Student: The target is a Bifidobacterium nucleoside triphosphate pyrophosphohydrolase: MRHIIEAAGGIVYRMTSSVSAPKVPGSPGEAIPTDGTPDDGTLGGGPRIDDLEVCLVHRPRYDDWSWPKGKLEPNESHRHAAAREIEEETGRAVRLGARLGETEYPLDAEGHKGKKAHGVGGDIKHVMYWMAQLLDDSQISRRSAAFGPVLTADPHEIDERRWLPVRAARKLLSHSQDRDILDAFVDRIEESAGAATLILVRHAKAEPRKQWRGTDGDRPITPKGASAAYGLVRELSCFSPSRLVSSPWLRCIQTLEPYAFHTRIPLTTAEELTEDAFADDPDRSWNRVLQEMDDCVSRQSTTAICMHRPVIGAMFRHLRPLCASRTQASLLVESSPFMPTGTALVLSLTAGPDGPSIIDVQKVVPLVH
The starting design is a 79-residue minibinder: MSARERFYRNYREMDRTLREAERLYREIKRLERSGEDEEEIESLIEQLGQLVRRAENSDNPLLKNAAGYVRPYYDEFRR
Where do they meet?

Tutor: The binder's first helix runs from the target's Ile221 and Gln254, past Tyr230 and His262, to Pro149 and Leu151. Its third helix lies against the target's Pro223, Pro74 and Asn75. The structures are models, so every effect on binding is a prediction.

Student: We are choosing designs to keep, so should R19W bind worse than the starting design?

Tutor: Yes, it is predicted to bind worse, so the start remains the parent, our best design so far. The binder's Arg19 hydrogen-bonds to the backbone of the target's Ala145 and rests against His262. Tryptophan gives up both for the target's Gly148, Pro149 and Arg234. The bulky ring may fit this spot poorly.

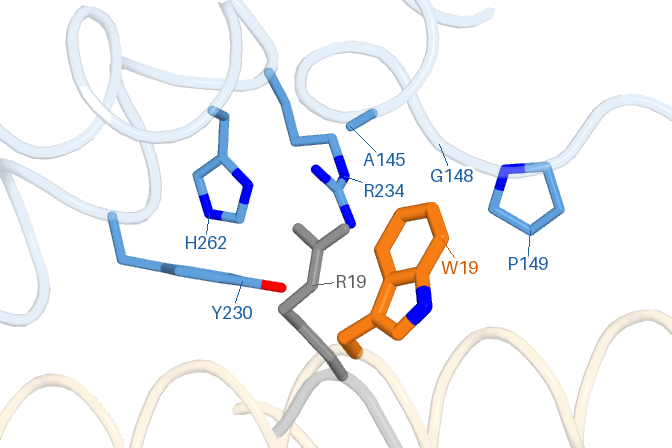
R19W near the target's Ala145, Pro149 and His262, with the old side chain gray, the new one orange and target residues blue. In every panel, a dashed line is a polar contact in that particular model; the text follows the consensus of the predictions, so the two can differ.

Student: Up, down or flat: how does F7W affect binding?

Tutor: Predicted binding goes far up, and this becomes the parent. Phe7 in the first helix lies against the target's Ile221 and Gln254. Tryptophan keeps both contacts and adds a hydrogen bond to the Ile221 backbone. Its ring NH, which phenylalanine lacks, probably helps anchor this end.

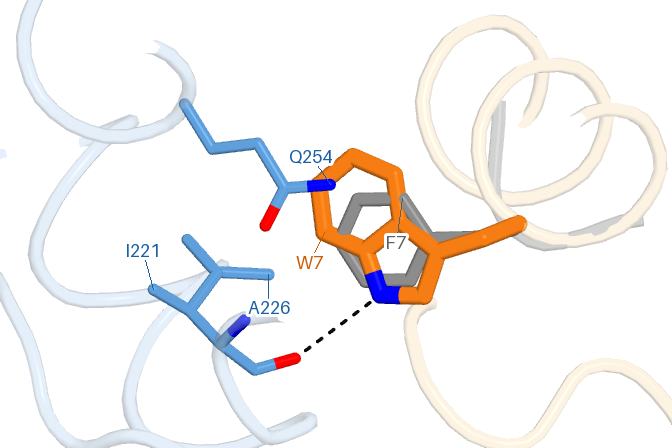
F7W beside the target's Ile221, Ala226 and Gln254.

Student: Is complex formation favored or disfavored by Y69F, in the third helix?

Tutor: Neither; the prediction is about the same, and the parent stays. Both rings touch the target's Asn75 and Tyr230, and phenylalanine adds Leu367 and His369. The hydrogen bond to Asn75 comes from the binder's backbone, so it survives removal of the hydroxyl.

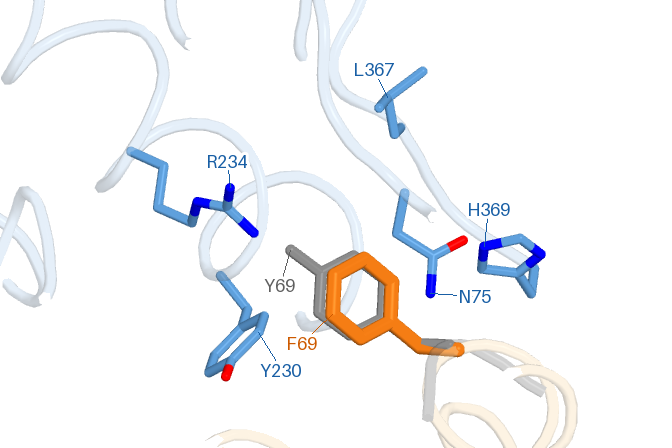
Y69F among the target's Asn75, Tyr230, Leu367 and His369.

Student: Will R4I/R19H/R30V/Y69K let the binder engage the target more strongly?

Tutor: No, about as strongly in the model, so we keep the parent. Ile4 and Val30 preserve the arginines' contacts with the target's Leu250 and Leu151, respectively. His19 still touches the target's Tyr230 but loses Ala145 and His262. Lys69 retains the backbone bond to the target's Asn75 and adds a hydrogen bond to Leu367's backbone. Gains and losses may cancel, but Arg19's bonds do not look indispensable.

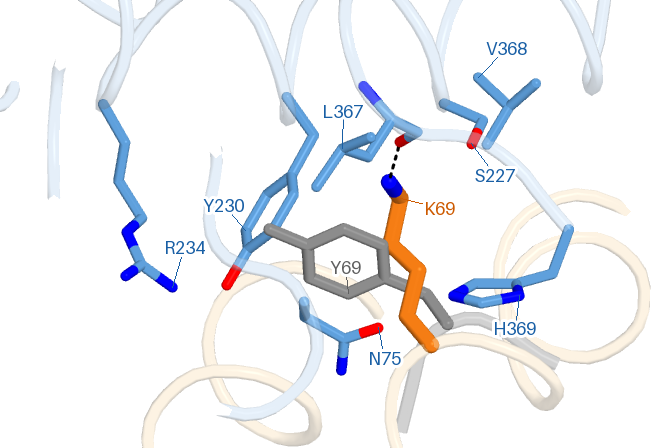
Y69K with the target's Asn75, Ser227, Tyr230, Leu367 and His369.

Student: Tighter or looser binding after R26W?

Tutor: Tighter, by prediction, and the swap is carried forward. Arg26 in the first helix forms a salt bridge with the target's Glu73, but also sits near its positive Arg84 and Arg234. Tryptophan lies against the target's Glu73, Arg84, Pro149 and Leu151, while the binder's Tyr25 and Lys29 pick up polar contacts with Glu73. Relief of charge repulsion and added packing could both contribute.

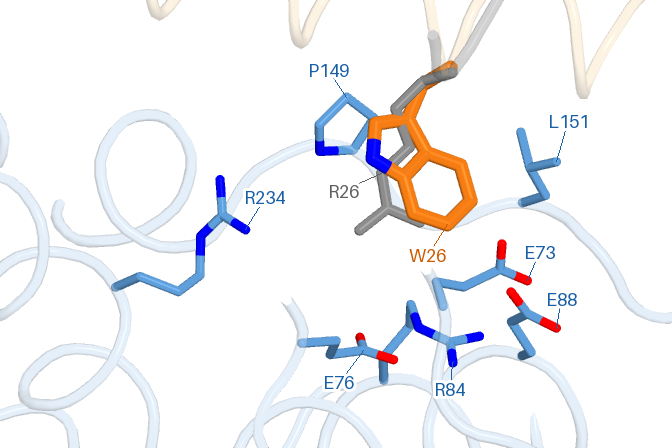
R26W among the target's Glu73, Arg84, Pro149, Leu151 and Arg234.

Student: Should we expect Y11F/D15Y/R33M/L62Q to bind worse than the parent?

Tutor: Yes, the prediction is worse, so it is set aside. Phe11 and Gln62 keep their predecessors' contacts, and Tyr15 hydrogen-bonds to the target's His262 as Asp15 does. Met33 still touches the target's Leu151 but loses arginine's salt bridge to Glu88 and hydrogen bond to the Thr152 backbone. That is the most visible loss, yet four simultaneous swaps leave the cause open.

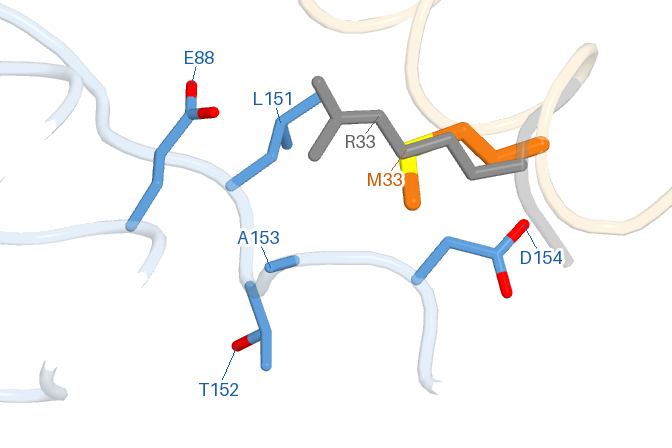
R33M near the target's Glu88, Leu151 and Thr152.

Student: Does binding go up, down or stay flat with W7E/Y11M/R19Y/R33Y?

Tutor: Far down in the prediction, and the parent stands. The model cannot place this variant reliably, so its contacts are unknown. It removes Trp7's grip on the target's Ile221, Tyr11's ring against Ala226 and Pro258, and two hydrogen-bonding arginines. A charged glutamate seems ill suited to tryptophan's place, though no swap is isolated.

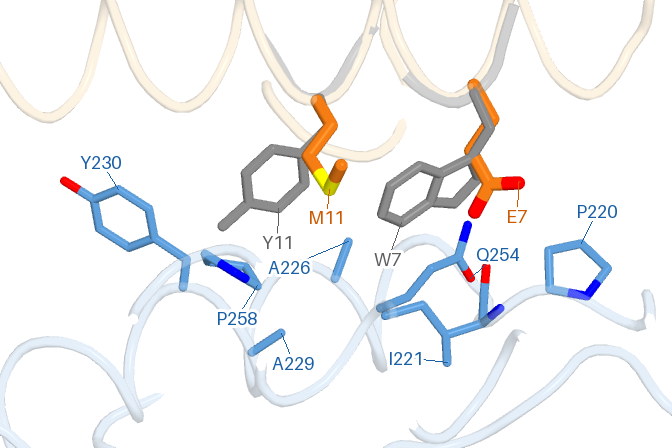
W7E and Y11M laid onto the parent's pose, near the target's Ile221, Ala226, Gln254 and Pro258.

Student: Does L62Q/N65Q/P72N/E76D favor or disfavor the complex?

Tutor: It is predicted to favor it, and all four third-helix swaps enter the parent. Gln62 keeps leucine's contacts with the target's Pro223 and Ala226. Gln65, longer than asparagine, trades a hydrogen bond to the target's Ser227 for one to the His369 backbone, and also touches Lys224. Asn72 hydrogen-bonds to the target's Asn75, which proline only rests against. Asp76 stays on the target's Pro74, though near the like-charged Glu73. The new hydrogen bonds may help, but the credit belongs to the set.

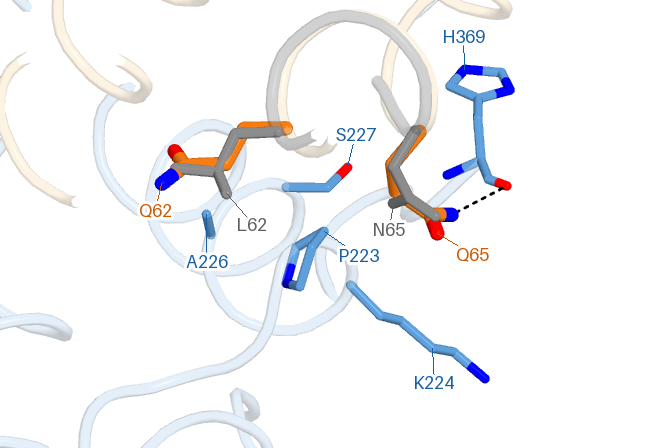
L62Q and N65Q beside the target's Pro223, Lys224, Ala226, Ser227 and His369.

Student: Will the binder hold on more strongly with M14R/D15N/L18D/R33F?

Tutor: No, far less strongly according to the model, which finds no dependable arrangement for the pair. We stay with the parent, where Met14 and Leu18 cover the target's Tyr230, Asp15 bonds to His262 and Arg33 pairs with Glu88. Putting charges in place of two nonpolar residues plausibly spoils the packing on Tyr230, but the other swaps may contribute.

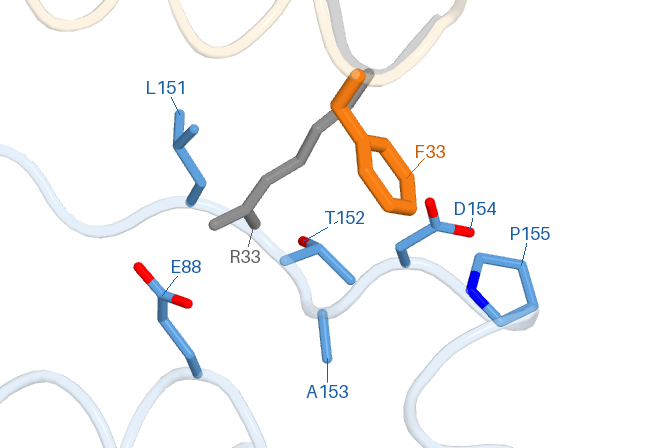
R33F laid onto the parent's pose, near the target's Glu88, Leu151 and Thr152.

Student: Is binding tighter or looser with W26L?

Tutor: Neither, really; the prediction barely moves, and Trp26 stays. Leucine keeps only the target's Pro149, losing Glu73, Arg84 and Leu151. Since the smaller side chain does about as well, the earlier gain probably owes more to removing arginine's charge than to tryptophan's broad surface.

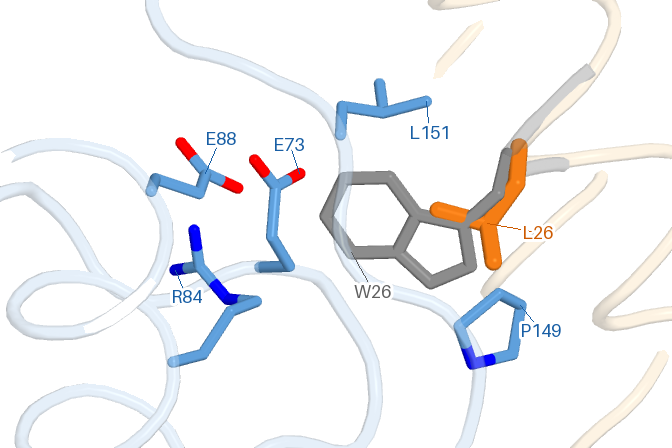
W26L with the target's Glu73, Arg84, Pro149 and Leu151.

Student: As we weigh what to keep, should R33H bind worse than the parent?

Tutor: No, it should bind about the same, and the parent is unchanged. Histidine loses arginine's contacts with the target's Glu88, Leu151 and Thr152, touching Asp154 instead. That salt bridge appears dispensable, so its loss alone is a weak explanation for the earlier setbacks involving position 33.

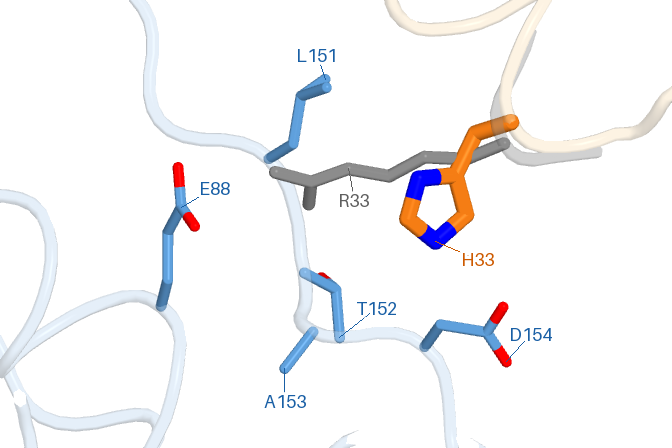
R33H near the target's Glu88, Leu151, Thr152 and Asp154.

Student: Up, down or flat for P61V?

Tutor: Flat, as computed, so Pro61 remains. Proline and valine both offer a small nonpolar surface to the target's Pro223 from the third helix. The binder's Lys29 regains a salt bridge with the target's Glu73, without evident benefit.

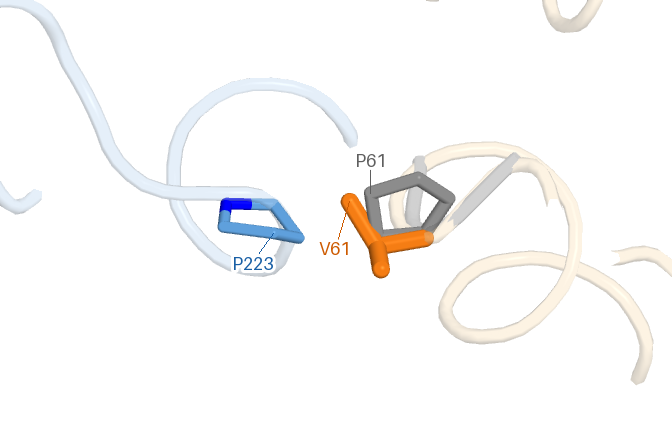
P61V beside the target's Pro223.

Student: Is the complex favored or disfavored by Y8L/Y11H/R33E/N72Q?

Tutor: Strongly disfavored in the model, so none is kept. Leu8 lacks tyrosine's hydrogen bond to the target's Glu257 and only grazes that residue. His11 keeps the target's Pro258 but loses Ala226. Glu33 finds no lasting partner, and Gln72 touches the target's Asn75 without asparagine's hydrogen bond. Several contacts weaken together, so no single swap takes the blame.

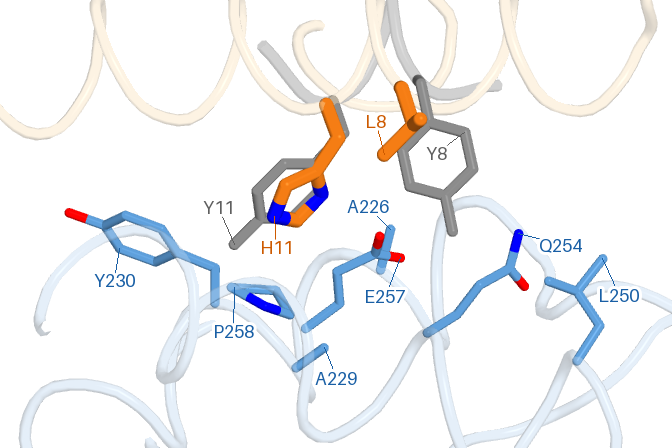
Y8L and Y11H near the target's Ala226, Glu257 and Pro258.

Student: Will Y69F, on the present parent, engage the target more strongly?

Tutor: No, it is expected to bind about as strongly, and Tyr69 stays. Phenylalanine keeps the target's Asn75 and His369 while exchanging Tyr230 for Leu367. Again the backbone hydrogen bond persists, and the hydroxyl seems to matter little.

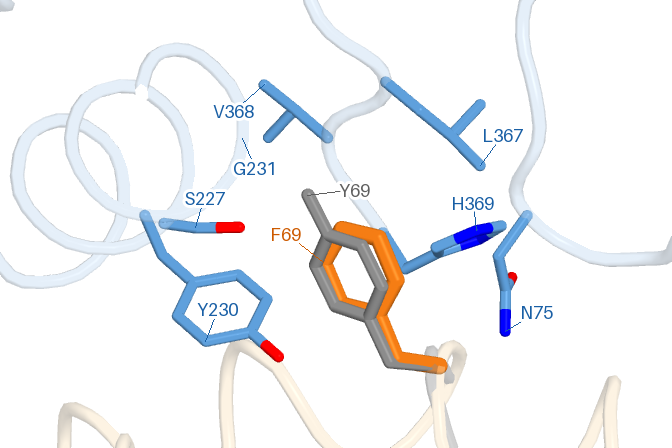
Y69F among the target's Asn75, Tyr230, Leu367 and His369.

Student: Which design comes out best overall?

Tutor: The one carrying F7W/R26W/L62Q/N65Q/P72N/E76D, with a confidently modeled interface and far better predicted binding than the start: MSARERWYRNYREMDRTLREAERLYWEIKRLERSGEDEEEIESLIEQLGQLVRRAENSDNPQLKQAAGYVRNYYDDFRR

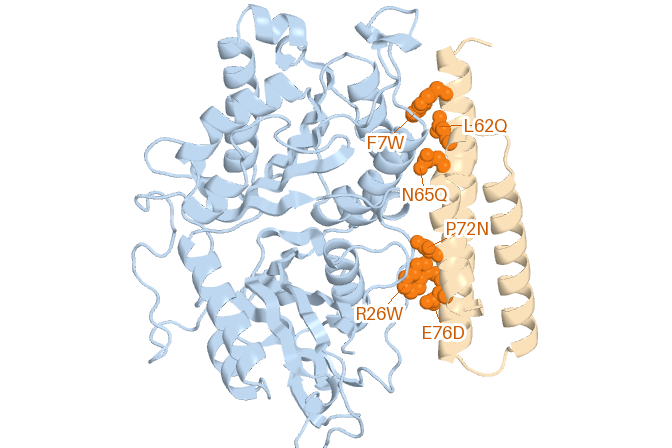
The final complex, with the target pale blue, the binder pale orange and side chains that differ from the start as orange spheres.

Student: What does this target want from a binder?

Tutor: Most clearly, the predictions favor tryptophan at binder position 7, packing on the target's Ile221 and bonding to its backbone. At 26 they favor an uncharged, hydrophobic residue, tryptophan or leucine, over arginine beside the target's Arg84 and Arg234.

With less certainty, since the evidence comes from grouped swaps, they favor keeping Tyr8 for the target's Glu257, Tyr11 against Ala226 and Pro258, and nonpolar Met14 and Leu18 over Tyr230. On the third helix they favor Gln62, Gln65, Asn72 and Asp76 together, with hydrogen bonds to the target's His369 and Asn75.

Position 33 tolerates histidine, 61 valine and 69 phenylalanine. The predictions argue against tryptophan at 19 and, more tentatively, against charges at 7, 14 and 18, where the interface appears to rely on packing.